Student: The target is a bacterial short subunit dehydrogenase, and the binder is an 89-residue minibinder.

Target sequence: MSNSTVVVVTGVSSGIGRVAADKFAKRGCRVFGTVRNLQRATPLPGVELLEMDIGDDASVQFAIQSIIDRAKRIDVLVNNAGTSLIGAVEETAITEAASLFDTNVFGMLRTMQAVLPHMRTQRHGRIVNISSVLGFLPAPYMGLYSAQA

Starting design: EEEEEFERYSRRVRRRLRRLLRKYGLRARFKVYREGDVVVVTVVFRKTTITLILNPENPRSLDRYVFLLFRVLRIVRKYNVDIEIEFII

How does the binder sit?

Tutor: Its fourth strand pairs with the target's strand, making backbone hydrogen bonds from E84, E86 and I88 along the target's G125 to S131. The binder's E84 and E86 also form salt bridges with target R126. Alongside, the binder's second helix covers a largely hydrophobic helical face running from target F101 to R120. All structures and binding effects here are computed estimates, with no experimental test behind them.

Student: What happens with E to D at position 35, in the binder's first strand?

Tutor: Predicted affinity is essentially unchanged. E35 only grazes target Y141, and the shorter aspartate makes no lasting contact, so there seems little to lose. The starting design remains the parent, the best design so far.

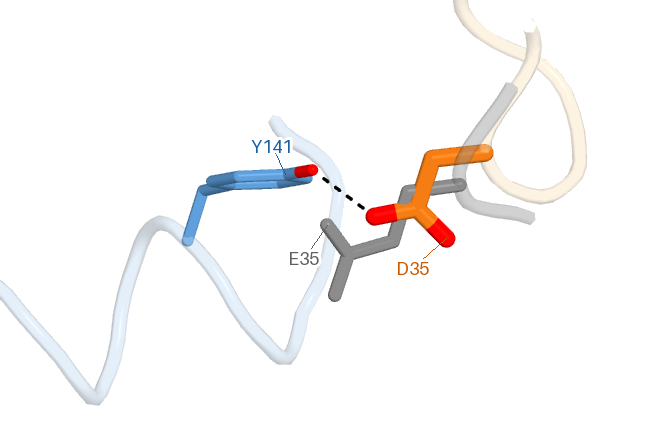
E to D at binder position 35 near target Y141, with the old side chain gray, the new one orange and target residues blue. Each close-up shows one of several predicted models, with close polar atoms joined by dashes; the text goes by what most predictions agree on, which may be fewer bonds.

Student: And V to M at position 40, in the second strand?

Tutor: The mutant ties with the parent in silico and is set aside. Valine brushes target Y141, while methionine, despite its length, finds no stable partner on the target.

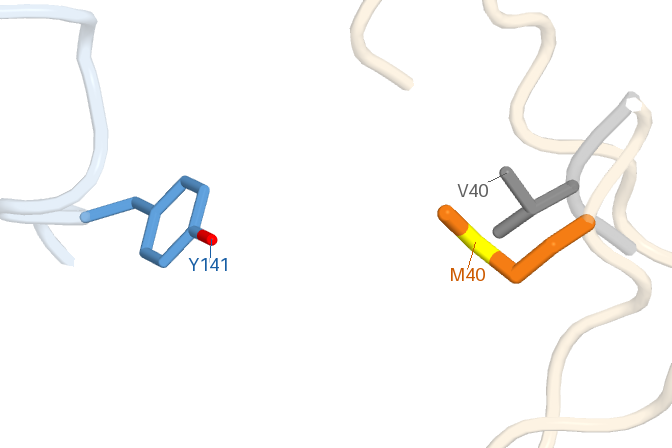
V to M at position 40, with target Y141.

Student: What about N to H at position 58, in a loop?

Tutor: There is no real change in predicted affinity, so N58 stays. Both polar side chains lack a persistent contact with the target.

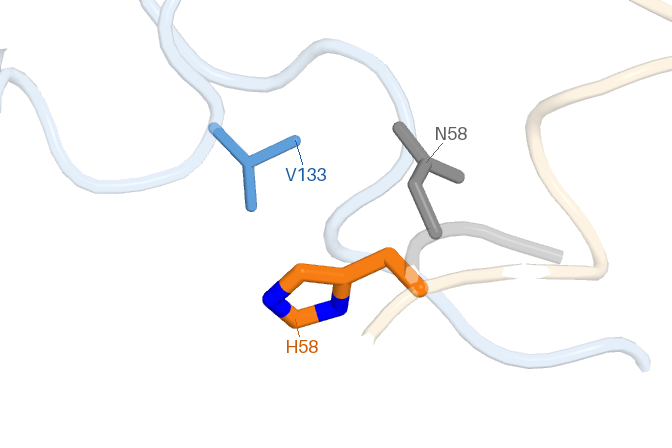
N to H at position 58, with target V133.

Student: How does R to N at position 64, in the second helix, fare?

Tutor: It performs like the parent in silico. Both residues rest against target F101, which suggests that this contact needs neither arginine's charge nor its full length. The parent keeps R64.

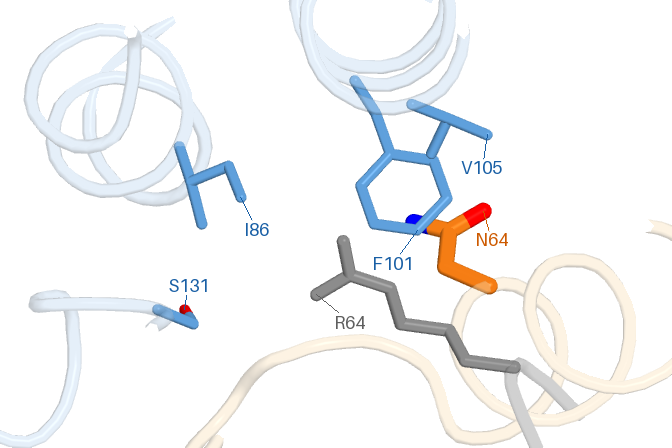
R to N at position 64, with target I86, F101, V105 and S131.

Student: And L to T at position 68, a turn further along?

Tutor: Predicted affinity holds level, and the swap is dropped. Leucine lies against target V105, which the smaller, more polar threonine only skims. Binder I88 gains contact with target V128, though whether that compensates is unclear.

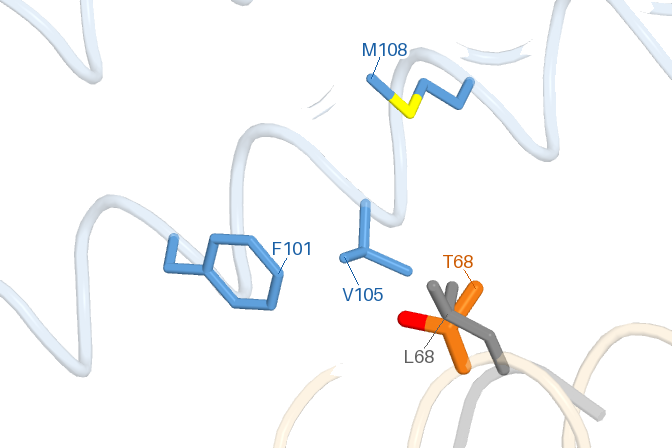
L to T at position 68, with target F101, V105 and M108.

Student: What does I to M at position 53, in the third strand, do?

Tutor: This mutant is on a par with the parent in silico. Methionine gives up isoleucine's contact with target Y141, so that contact appears dispensable. With no gain, I53 stays.

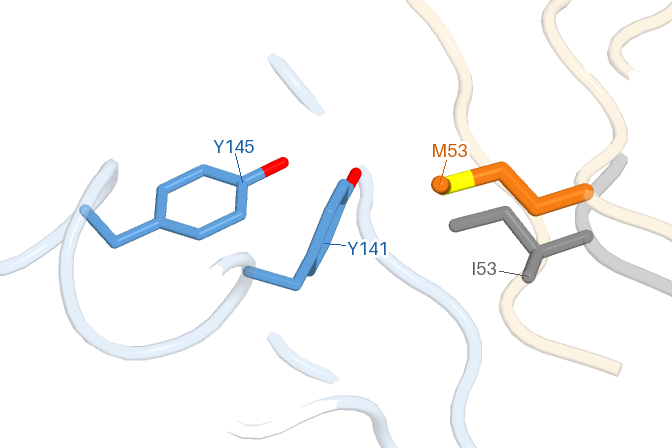
I to M at position 53, with target Y141 and Y145.

Student: What about I to L at position 89, the binder's last residue?

Tutor: Predicted affinity increases, and this mutant becomes the parent. Isoleucine lightly touches target S132, and leucine just as lightly touches S131. The swap moves the side chain's branch away from the backbone, but such faint contacts don't explain the gain.

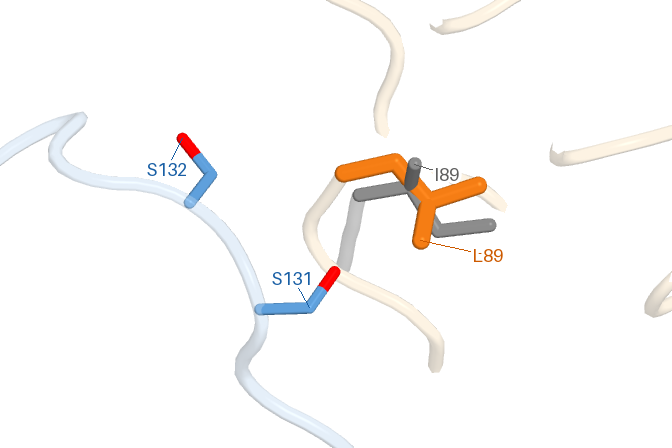
I to L at position 89, with target S131 and S132.

Student: And I to Y at position 85, in the fourth strand?

Tutor: It underperforms in silico by a wide margin and is discarded. In the parent, I85 nestles against target M112 and I127. The mutant cannot be placed reliably on the target, so its contacts are unknown. A bulky ring with a hydroxyl may not fit this hydrophobic spot.

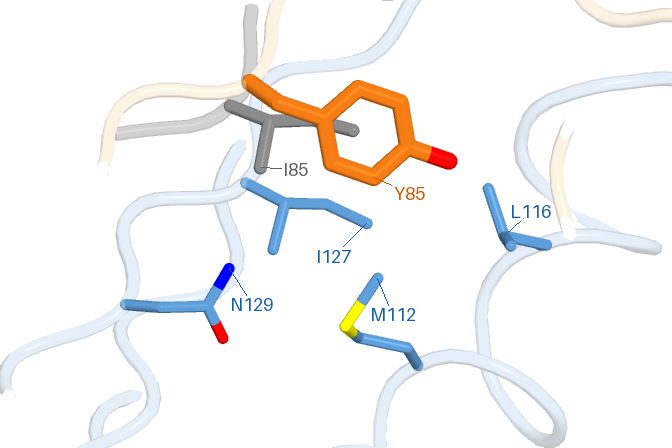
I to Y at position 85, with target M112, L116, I127 and N129.

Student: How about I to V at position 85?

Tutor: Predicted affinity decreases, though less severely. Valine, one carbon shorter, still meets target I127 but no longer reaches M112, and binder F87 loses M112 too. Together, the two mutants suggest a site with a narrow size preference, and I85 stays.

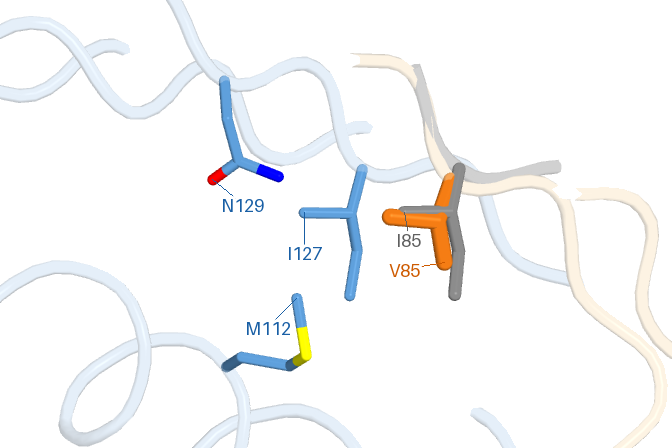
I to V at position 85, with target M112, I127 and N129.

Student: What happens with L to T at position 89?

Tutor: The mutant underperforms the parent in silico, so leucine remains. Threonine grazes target S131 and S132, much as leucine grazes S131. Elsewhere, binder F87 loses target M112, and binder K47 comes near the likewise positive target R123. Those changes may outweigh a new hydrogen bond from binder Y65 to the backbone of target S131.

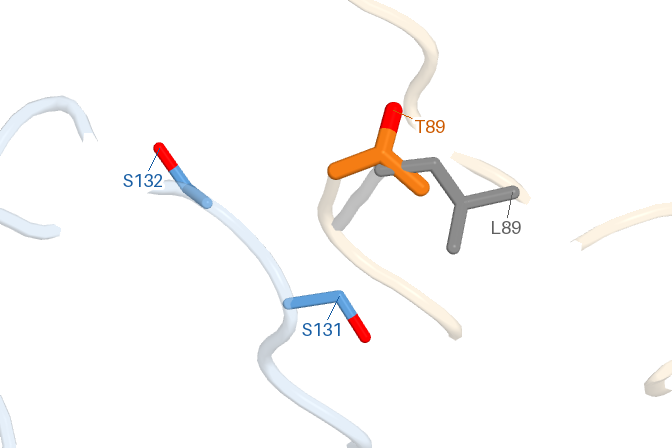
L to T at position 89, with target S131 and S132.

Student: And I to S at position 88, in the fourth strand?

Tutor: Predicted affinity decreases sharply, and the swap is rejected. I88 makes backbone hydrogen bonds with target N129 and S131 while its side chain meets L137 and Y141. With serine, the binder moves, and the residue only brushes target N129, I130 and S131. Serine has a backbone too, so the likely lesson is that the hydrophobic side chain holds this end of the strand in place.

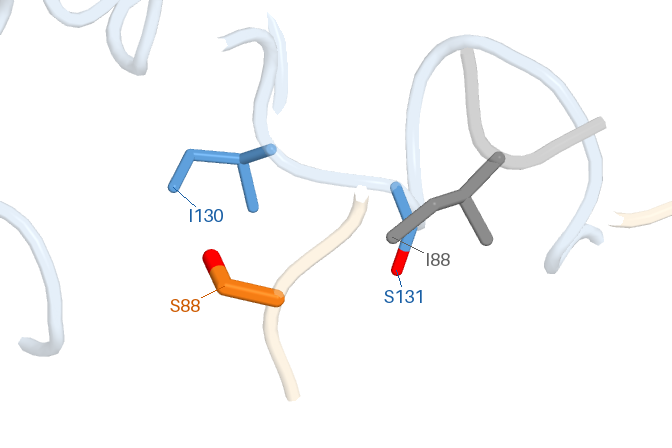
I to S at position 88, with the old binder overlaid on the new pose and target I130 and S131 drawn.

Student: What about I to H at position 83, in the loop before that strand?

Tutor: It underperforms in silico and is not kept. Isoleucine sits against target M119 and G125, whereas histidine lies against R120 and R123. The binder repositions: E84 loses its backbone bond to target G125, and I88 gains one to target I127. The polar ring probably suits the M119 patch poorly and disturbs the strand pairing.

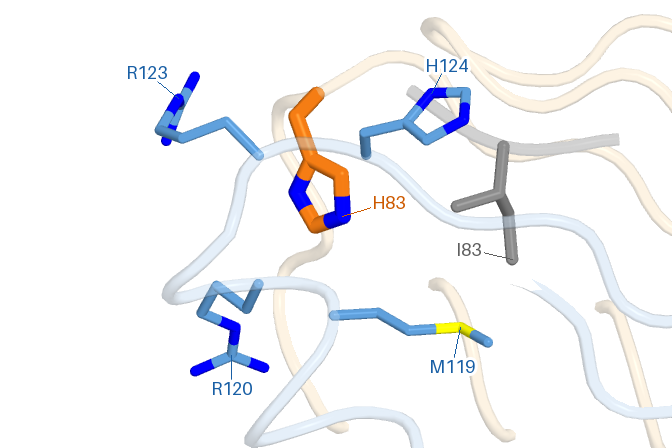
I to H at position 83, with the old binder overlaid on the new pose and target M119, R120, R123 and H124 drawn.

Student: How does I to L at position 75, in the second helix, fare?

Tutor: It outperforms the parent in silico and replaces it, joining L89. In the outgoing parent, isoleucine contacts target L109 and Q113, while leucine contacts Q113 and L116. Binder V81 also gains target L116, and binder I83 gains target I127. Leucine generally suits helices better, and its shape may let this hydrophobic cluster close more snugly.

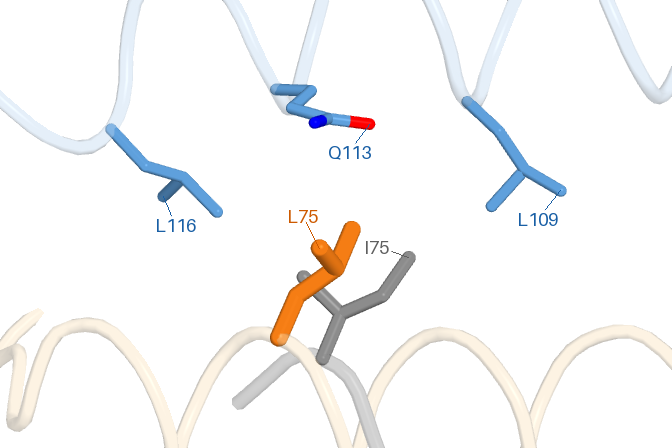
I to L at position 75, with target L109, Q113 and L116.

Student: And L to F at position 52, in the third strand?

Tutor: Predicted affinity increases, so F52 is carried forward with L75 and L89. Neither side chain engages the target, so the effect is presumably indirect, perhaps through the ring adjusting the binder's own packing. Binder R64 gains a hydrogen bond to the backbone of target S131, and binder L68 reaches target M108, although binder V72 and I85 lose target M112.

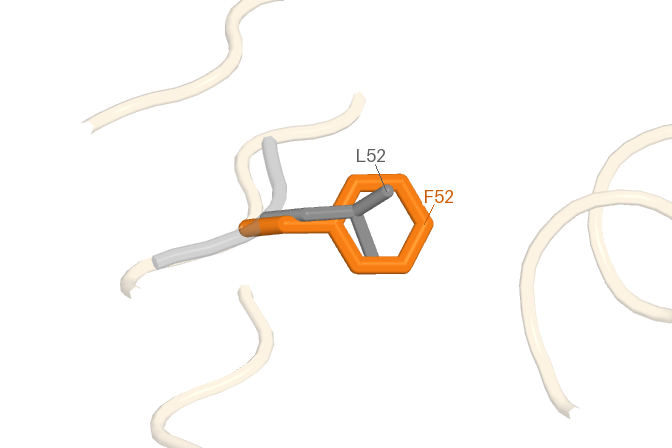
L to F at position 52, with no target residue near enough to draw.

Student: What does I to V at position 83 do?

Tutor: The mutant matches the parent in silico, and I83 stays. Valine keeps target M119 and G125 while giving up I127. Set beside histidine, this suggests that hydrophobic character matters more here than exact length.

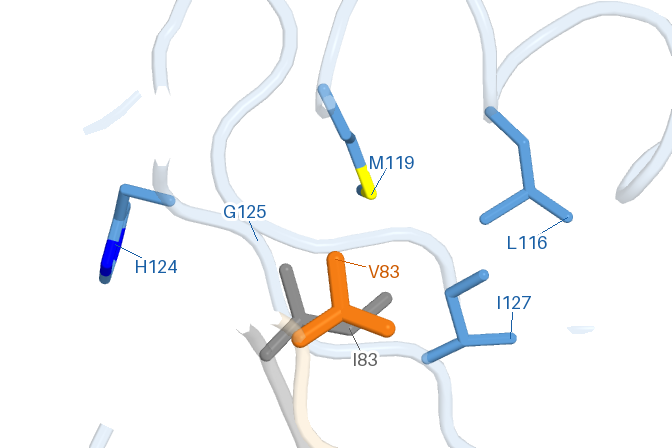
I to V at position 83, with target L116, M119, H124, G125 and I127.

Student: And V to A at position 81, in the same loop?

Tutor: Predicted affinity is about the same, so the swap is not adopted. Alanine still touches target R120 but loses L116, which binder I83 picks up, possibly covering the gap.

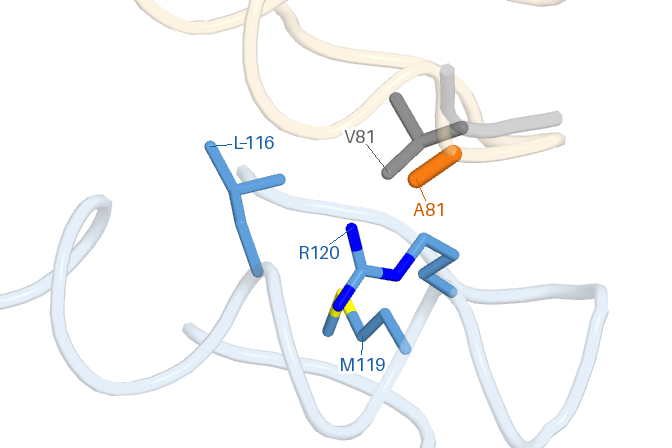
V to A at position 81, with target L116, M119 and R120.

Student: Which design comes out best overall?

Tutor: The one combining L to F at position 52, I to L at position 75 and I to L at position 89. It far outperforms the starting design in silico, and its interface is modeled with confidence.

Final design: EEEEEFERYSRRVRRRLRRLLRKYGLRARFKVYREGDVVVVTVVFRKTTITFILNPENPRSLDRYVFLLFRVLRLVRKYNVDIEIEFIL

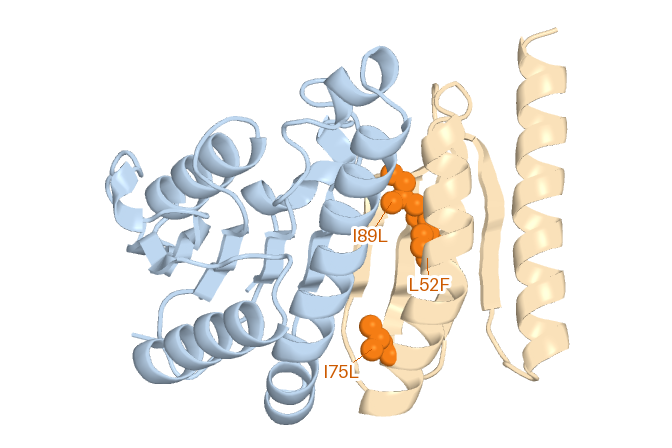
The final complex, with the target pale blue, the binder pale orange and side chains that differ from the start as orange spheres.

Student: So what does this target want from a binder?

Tutor: The predictions favor a strand paired along target G125 to S132 and secured by aliphatic side chains. That means isoleucine at binder position 88 near target L137, isoleucine at 85 against target I127, and isoleucine or valine at 83 against target M119. Binder E84 and E86 complement the charge of target R126, and binder F87 covers target M108 and M112, though no swap tests these residues.

On the helix, the predictions favor leucine at binder position 75, beside target Q113 and L116. They also favor leucine at 89 and phenylalanine at 52, where direct contacts don't account for the benefit. Binder positions 35, 40, 53, 58, 64, 68 and 81 each tolerate the swap tried, although R64 gains its bond to target S131 only after its test.

The choices to avoid, by these predictions, lie in and beside the pairing strand: serine at 88 and tyrosine at 85 above all, then valine at 85, histidine at 83 and threonine at 89.